# Mutating a minibinder against a Tylenchina receptor L-domain protein

The target is a receptor L-domain domain-containing protein from Tylenchina, or possibly one domain of it.

Target sequence: MWPKMLRYFLIASFIYVFVSASDSSEEQEECKDFVHNLVVAESPKKNYPARITNLTGVLYTADVKPSCYNKRPNVYMPGYAKMIDGELHVERDFDLVKDGYLRMTVRGLDFDDPICLNGTSQFIALPDYFCRIELCNFIGIEMCHILQRKGIHTFEELEEKLHFNRTLVLPEPPSLLGISLLDLFSGEFNFVFALETEGQTILEVEVPTNDKYLQIGVA

Starting binder: NKKILKKILKTLTKTFQEQMEEKMKKLDDDDDDDDDNEKFSQKFFYIFQSILFSAAVKKLLKQ

Modelled complex:
């Protein structure tokens, strides 16, 4: 009789503590839209003939709620990213269609060395073409025709001329043999994109710049 | 065991990369797609998925 009552008391106490801790954690997590889910990207203070200023976006879950973790933006998949502001300043005409390449440098919090370094894979199992992208095949030739001209380009211009949708759909996480790989892909990453044309780098953009790393799939 | 694990991960990486390439080809071959923005978004994430998968494999090989 006595030992059985003690077991029930201990089990009930454990359940009570577990439930109480879970409720407290949920109540204290805050993800304020345009505050904690905000990603900023910027060009460096280098003398390139093109630069991006104030490129900003906000991240959402599949339920269209702000997506963050520890009050920092988190890329949730599936989900949404909405482009809010940004200007591309182009000082002279370029030929992006013939020879425009986007070269990536990708660094991860958990890695001493980059995964991509200026368009070259640093991992033998990753082909270089995943680190170096033909720009106009990627963004479309009509966008290239607009962006390659001297001027200041905005999302408003792209919406007007191309019916550009600022809301990007973040697809389902990757799977192999029907098994989700999201947990394997989770981490914190920094991206530097270098746009090359005519044998020269003309633009550089770092994502993010309002934090050292962007959280991907951590929540 | 590390030699076998390394070979298995290399094969899985190749299979995953081929899967991503096939998905990107399918997007390019679709003539009925009037939403270039959605096509851009999906191509973008197939490339990122390939990069992230490679990062995950690199992490696993460090054990």
């Amino acid at each position: 009789m006595w030992p059985k009552m003690l077991r029930y008391f201990l089990i009930a106490s454990f359940i009570y503590v577990f439930v109480s801790a879970s409720d407290s954690s949920e109540e204290q997590e805050e993800c304020k839209d345009f505050v904690h889910n905000l990603v900023v990207a910027e060009s460096p203070k280098k003398n390139y003939p093109a630069r991006i200023t104030n490129l900003t976006g906000v991240l959402y879950t599949a339920d269209v709620k702000p997506s963050c973790y520890n009050k920092r933006p988190n890329v949730y998949m599936p989900g949404y990213a909405k482009m809010i502001d940004g200007e591309l300043h182009v000082e002279r005409d370029f030929d992006l269609v013939k020879d425009g390449y986007l070269r990536m440098t990708v660094r991860g919090l958990d890695f001493d060395d980059p995964i991509c370094l200026n368009g070259t894979s640093q991992f033998i199992a990753l082909p270089d073409y995943f680190c170096r992208i033909e720009l106009c095949n990627f963004i479309g030739i009509e966008m290239c025709h607009i962006l390659q001209r001297k001027g200041i380009h905005t999302f408003e211009e792209l919406e007007e001329k191309l019916h550009f949708n600022r809301t990007l759909v973040l697809p389902e996480p990757p799977s192999l043999l029907g098994i989700s790989l999201l947990d394997l892909f989770s981490g914190e990453f920094n991206f530097v994109f270098a746009l090359e044309t005519e044998g020269q780098t003309i633009l550089e953009v770092e994502v993010p710049t309002n934090d050292k790393y962007l959280q991907i799939g951590v929540a | 065991n590390k030699k076998i694990l390394k070979k298995i991960l290399k094969t899985l990486t190749k299979t995953f990369q081929e899967q991503m390439e096939e998905k990107m080809k399918k997007l390019d071959d679709d003539d009925d797609d009037d939403d270039d923005n959605e096509k851009f978004s999906q191509k973008f994430f197939y490339i990122f998925q390939s990069i992230l998968f490679s990062a995950a494999v690199k992490k696993l090989l460090k054990q």

All structures and binding effects described here are computed predictions, not measurements.

## K43Q and I51M

In the binder's second helix, Lys43 becomes glutamine and Ile51 becomes methionine. The starting design has no reliable placement on the target, so neither has contacts to report. The mutant scores below the start. Its placement is uncertain too, leaving the result unexplained.

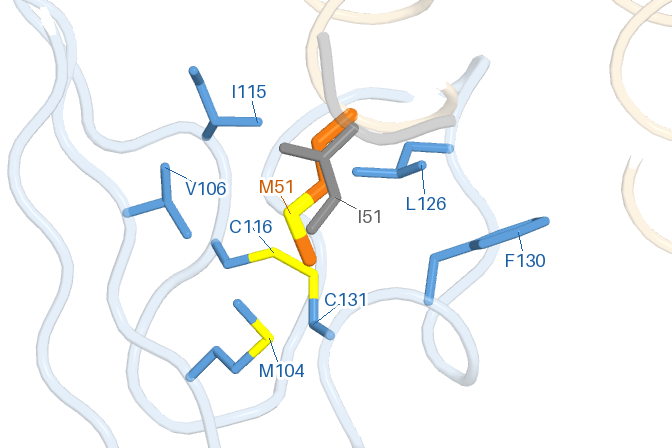
I51M, with the old side chain in gray, the new one in orange and target residues, including Met104, Val106 and Cys116, in blue. The close-ups each come from a single predicted structure, whose polar contacts are dashed; the text counts only contacts that most of the models share.

## Q49M and S54L

Two polar residues on helix 2, Gln49 and Ser54, turn hydrophobic; their original partners are unknown. The pair is predicted to be damaging. The binder still lacks a dependable pose, and the start remains the incumbent, the best design so far.

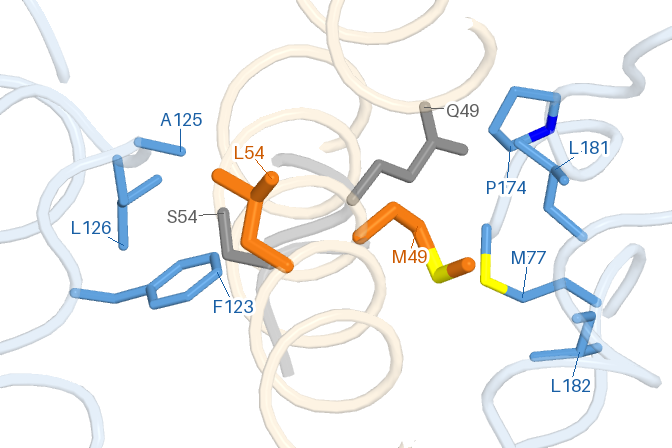
Q49M and S54L with target residues Met77, Phe123, Leu126 and Pro174.

## F53D and K58L

On the same unplaced helix, Phe53 becomes an acidic aspartate and Lys58 a neutral leucine. This mutant scores below the incumbent, with no trustworthy contacts to suggest why.

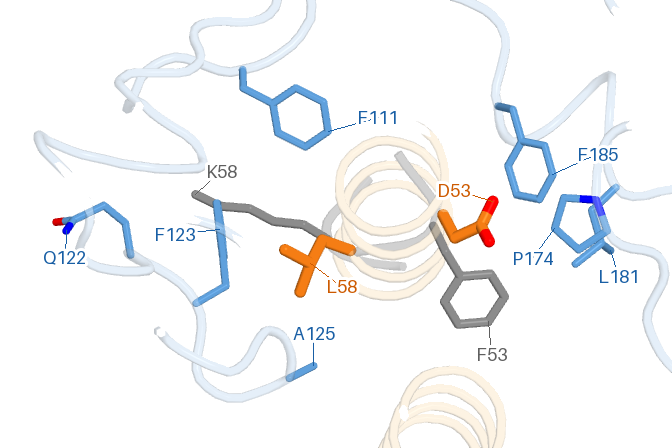
K58L and F53D with target residues Phe111, Phe123, Leu181 and Phe185.

## F48G, S50A and F53K

Binder residues Phe48, Ser50 and Phe53, none with established contacts, become glycine, alanine and lysine. The combination is predicted to be damaging. Losing two rings and putting glycine in a helix could both be costly, but the pose is too uncertain to tell.

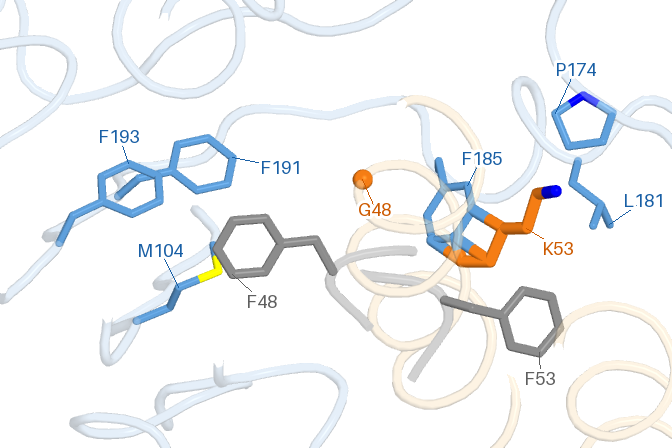
F53K and F48G with target residues Leu181, Phe185, Phe191 and Phe193.

## I47V and A55M

Still on helix 2 of the unplaced starting design, Ile47 shortens to valine and Ala55 lengthens to methionine. The mutant scores above the incumbent and replaces it.

The binder now has a credible pose. Val47 rests on target Phe130 and Phe138, while Met55 reaches target Phe111, Ile115 and Phe189. Methionine plausibly fills a hydrophobic space that alanine could not, although the two mutations cannot be credited separately.

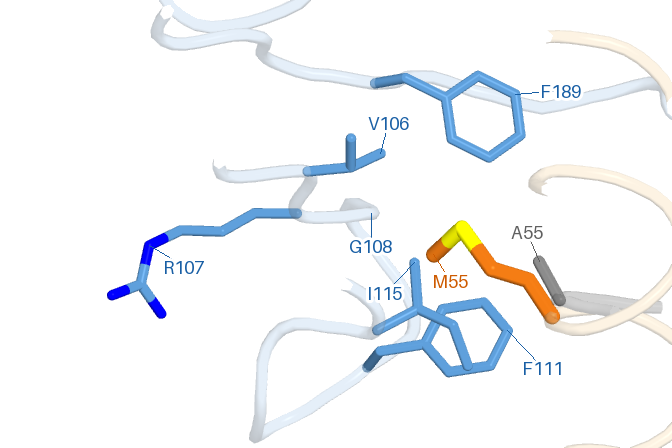
A55M with target residues Val106, Phe111, Ile115 and Phe189.

## K10L and Q49M

Lys10, on helix 1 with no consistent target contact, becomes leucine. Gln49, which lies against target Pro174 and Phe185, becomes methionine. The pair is predicted to be strongly advantageous, and both mutations carry forward.

Met49 keeps those partners and adds target Met77, and binder Phe45 picks up target Pro174. Leu10 only grazes target Phe123 and Ala125. Methionine probably suits its nonpolar neighbours better than an amide does. Q49M also appeared in a lower-scoring mutant with S54L, so the background or the accompanying mutation matters.

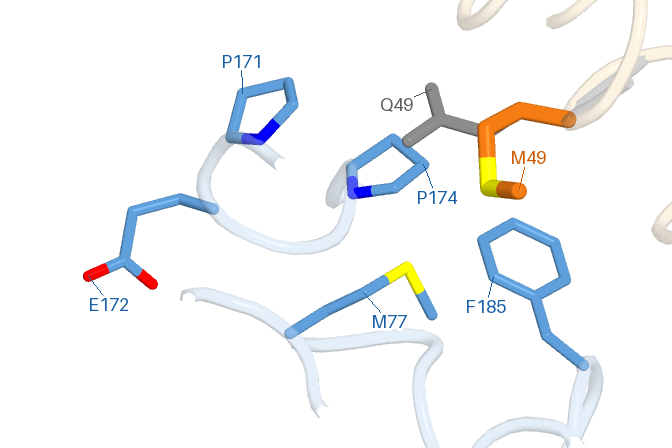
Q49M with target residues Met77, Pro174 and Phe185.

## F16Q, V57T and L61V

Phe16 on helix 1, touching target Pro174, Leu181 and Phe185, becomes glutamine. On helix 2, Val57 and Leu61, both against target Phe123, become threonine and valine. The result scores far below the incumbent. It can no longer be placed reliably, perhaps because two hydrophobic patches are weakened at once.

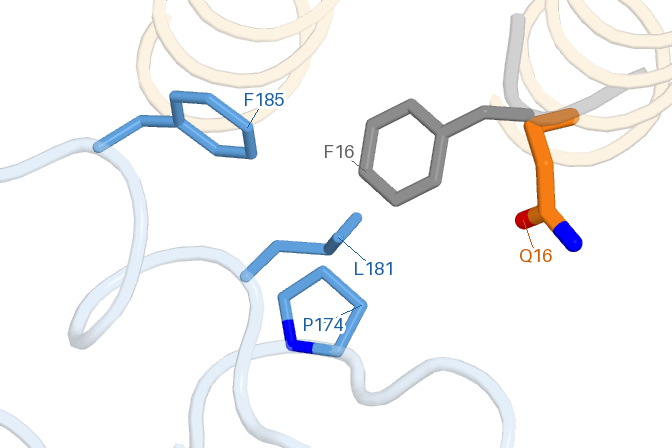
F16Q with target residues Pro174, Leu181 and Phe185.

## K14N, M49S and F53M

Lys14, which brushes target Ala125 from helix 1, becomes asparagine. Met49, on target Met77, Pro174 and Phe185, becomes serine. Phe53, among target Leu176, Leu181, Leu184 and Phe185, becomes methionine. Together they are predicted to be damaging.

Asn14 makes the same faint contact, but Ser49 retains only Pro174, and Met53 only Leu181 and Leu184. Thinner coverage around target Phe185 likely outweighs new packing along helix 1.

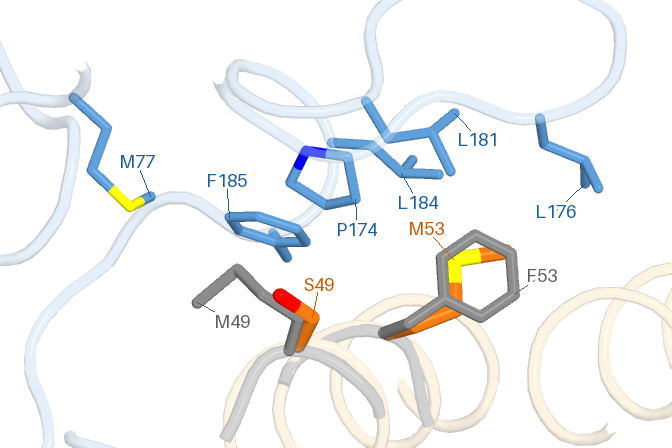
F53M and M49S with target residues Met77, Pro174, Leu184 and Phe185.

## M20I and L60Y

Met20 on helix 1 becomes isoleucine, and Leu60 on helix 2 becomes tyrosine. The originals only skim target Pro174 and Leu184, respectively. This mutant scores below the incumbent.

Ile20 meets target Phe130, while Tyr60 finds no lasting partner. The cost may lie elsewhere: binder Phe16 leaves target Phe185, and binder Gln17 loses its hydrogen bond to the backbone of target Ala125.

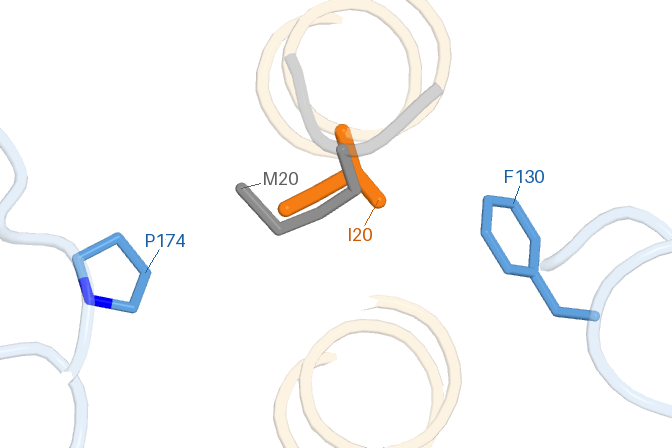
M20I with target residues Phe130 and Pro174.

## E21L, K43L and F53I

Leucine replaces both Glu21, on helix 1 against target Phe130, and Lys43, which hydrogen-bonds to target Asn137 and leans on Phe138. Isoleucine replaces Phe53 in the target's leucine-rich patch. The set is predicted to be damaging.

Leu21 adds target Tyr129, but Leu43 cannot make lysine's hydrogen bonds, and Ile53 touches only target Phe185. Either loss could explain the drop.

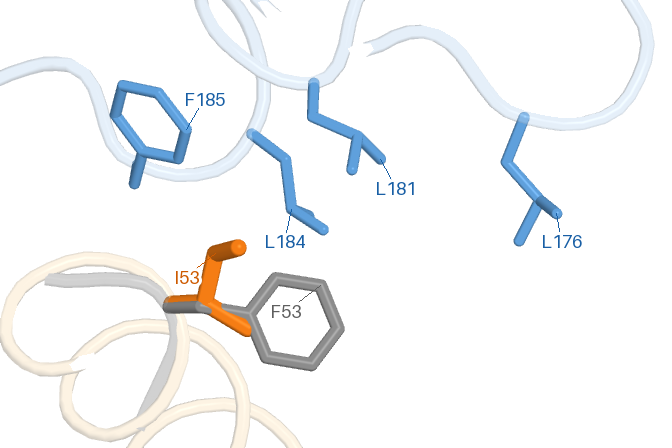
F53I with target residues Leu176, Leu181, Leu184 and Phe185.

## F44L, V47Y and F53S

On helix 2, Phe44 and Val47 share target Ile133 and Phe138, with Val47 also on Phe130. They become leucine and tyrosine, while Phe53, in the leucine-rich patch, becomes serine. The mutant scores far below the incumbent.

Tyr47 adds target Met104 and hydrogen bonds to the target backbone at Tyr129 and Arg132. However, Leu44 loses Ile133, and Ser53 keeps only target Phe185. The new bonds apparently cannot make up for the missing rings, or tyrosine itself fits poorly.

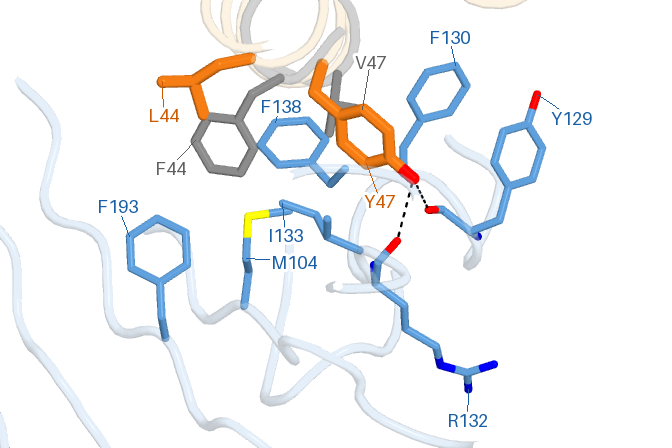
V47Y and F44L with target residues Tyr129, Arg132, Ile133 and Phe138.

## L52S and F53N

Binder Leu52, set against target Phe185, Phe189 and Ile216, becomes serine. Its neighbour Phe53, which shares Phe185, becomes asparagine. These mutations are predicted to be severely damaging. No convincing pose survives, probably because small polar side chains are poor partners for such an oily surface.

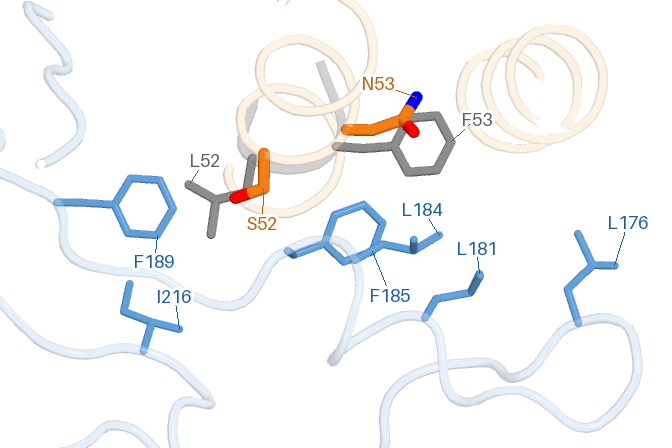
F53N and L52S with target residues Leu181, Phe185, Phe189 and Ile216.

## M24Y and F48Y

Tyrosine replaces Met24, on helix 1 against target Phe138, and Phe48, on helix 2 against the target's strand residues Phe191 and Phe193. The pair scores below the incumbent.

Tyr24 gains target Tyr129 and a hydrogen bond to Asn137, but Tyr48 loses Phe193, and binder Gln17 loses its bond to target Ala125. A hydroxyl at position 48 may be unwelcome among nonpolar rings.

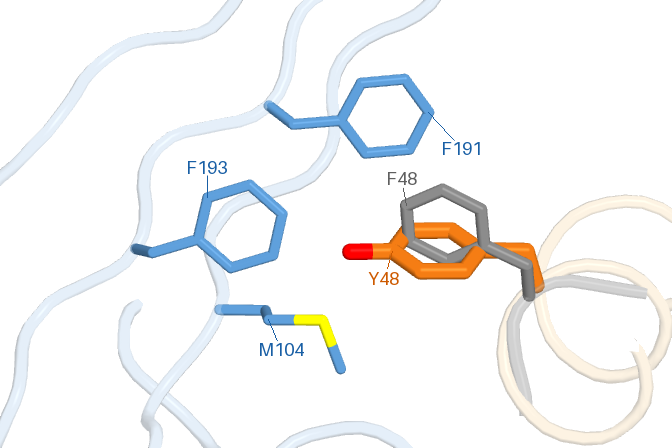
F48Y with target residues Met104, Phe191 and Phe193.

## L52M and S54V

Binder Leu52, on target Phe185, Phe189 and Ile216, becomes methionine. Ser54, beside target Phe123 and Leu126, becomes valine. The change is predicted to be strongly damaging.

Met52 loses Ile216 and Val54 adds target Ile115, while binder Phe45, Phe48 and Val57 each lose a partner. Branched valine may nudge the helix out of position, but these modest shifts do not fully explain so large a drop.

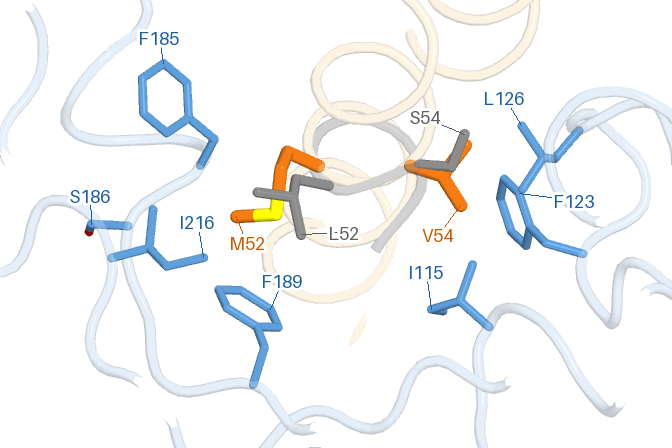
S54V and L52M with target residues Ile115, Phe123, Phe189 and Ile216.

## T13A and Q17V

On helix 1, Thr13, which touches target Ala125, becomes alanine. Gln17, which hydrogen-bonds to that residue's backbone and contacts target Leu126 and Phe130, becomes valine. The mutant scores above the incumbent and takes its place.

Ala13 sits on target Phe123, and Val17 trades the hydrogen bond for contact with target Pro127. Binder Lys58 gains a bond to the backbone of target Gln122. Compact nonpolar residues may let the helix settle better against this loop.

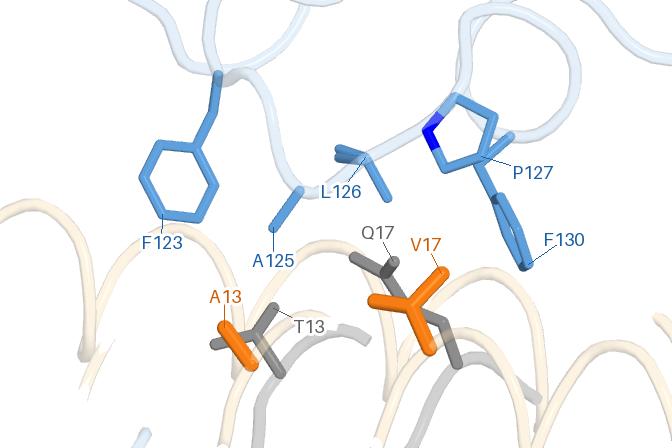
Q17V and T13A with target residues Phe123, Ala125, Pro127 and Phe130.

## V17M and L60K

Binder Val17, on target Leu126, Pro127 and Phe130, becomes methionine. Leu60, in glancing contact with target Leu184, becomes lysine. This pair is predicted to be damaging.

Met17 keeps the same partners, and Lys60 has no regular one. Binder Leu10 and Glu21 lose target Phe123 and Phe130, respectively, suggesting that the longer side chain at 17 displaces helix 1.

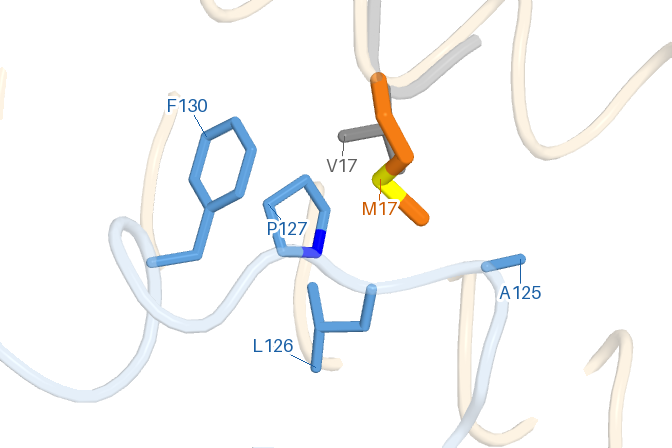
V17M with target residues Leu126, Pro127 and Phe130.

## I51F and K58W

Binder Ile51, against target Met104, Val106 and Cys116, becomes phenylalanine. Lys58, bonded to the target's Gln122 backbone and lying on Phe123, becomes tryptophan. The mutant scores far below the incumbent.

Both rings touch more of the target: Phe51 adds Leu126, and Trp58 spreads onto Phe111, Asp113, Pro114 and Ile115. Yet lysine's hydrogen bond disappears, and binder Met24, Phe40 and Phe44 each lose a partner. The added bulk probably disturbs the wider fit.

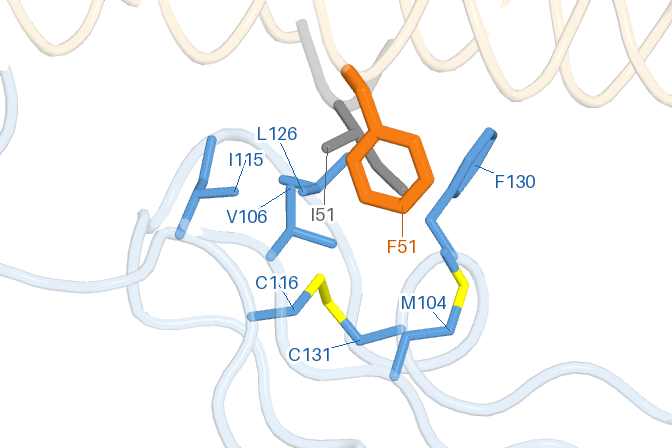
I51F with target residues Met104, Val106, Cys116 and Leu126.

## F45W, F48I and A56K

On helix 2, Phe45, along target Pro171, Pro173 and Pro174, becomes tryptophan. Phe48, on target Phe191 and Phe193, becomes isoleucine. Ala56, on target Leu184, becomes lysine. The combination is predicted to be advantageous, and all three are kept.

Trp45 retains Pro171 and reaches target Val75, Met77, Leu170 and Ile216, while Ile48 holds only Phe191. Lys56 adds target Phe111 and Phe185 and hydrogen-bonds to the backbone of Ser186. Broader packing at 45 and 56 is a plausible reason, though no mutant isolates either.

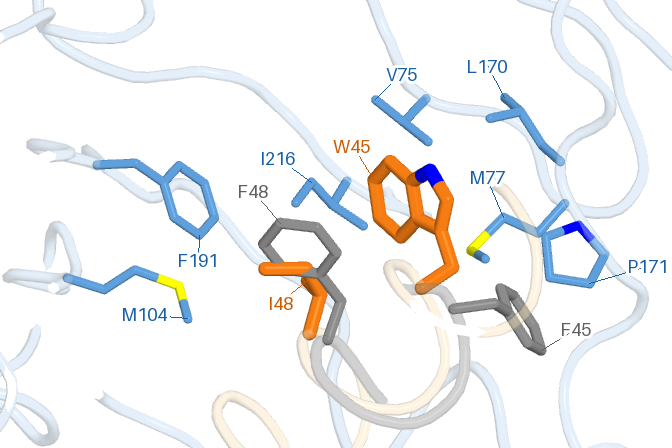
F45W and F48I with target residues Val75, Met77, Leu170, Phe191 and Ile216.

## The resulting design

The best design carries K10L, T13A, Q17V, F45W, I47V, F48I, Q49M, A55M and A56K. It scores far above the start and has a confidently predicted interface.

Final binder: NKKILKKILLTLAKTFVEQMEEKMKKLDDDDDDDDDNEKFSQKFWYVIMSILFSMKVKKLLKQ

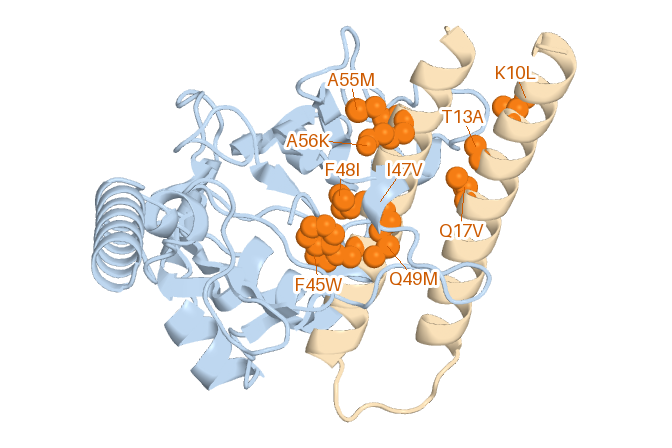
The whole final complex, with the target in pale blue, the binder in pale orange and side chains that differ from the start as orange spheres.

## What this target wants from a binder

The predictions favor a broad hydrophobic face on helix 2. Because mutations always came in groups, preferences at single positions are inferences. Binder Trp45 and Met49 bring large nonpolar side chains to target Met77, and binder Met55 reaches target Phe111 and Phe189. Binder Phe44 and a compact Val47 cover target Ile133. Medium aliphatic residues at 48, 51 and 52 meet the target's strands, and a small serine suits 54. Phenylalanine is the favored choice at 53, where every mutant with a replacement scores lower.

Helix 1 appears to do best with small nonpolar residues at 13 and 17, facing the target from Phe123 to Phe130, and with its own Phe16 retained. On helix 2, lysines at 43, 56, 58 and 59 lay their carbon chains on target rings while hydrogen-bonding to the target backbone, and Lys62 forms a salt bridge with target Asp113.

The predictions disfavor polar replacements at binder positions 16, 48, 49, 52 and 53, and extra bulk at 47, 51, 54 and 58. They favor side chains sized to the available space, even over larger ones that touch more of the target.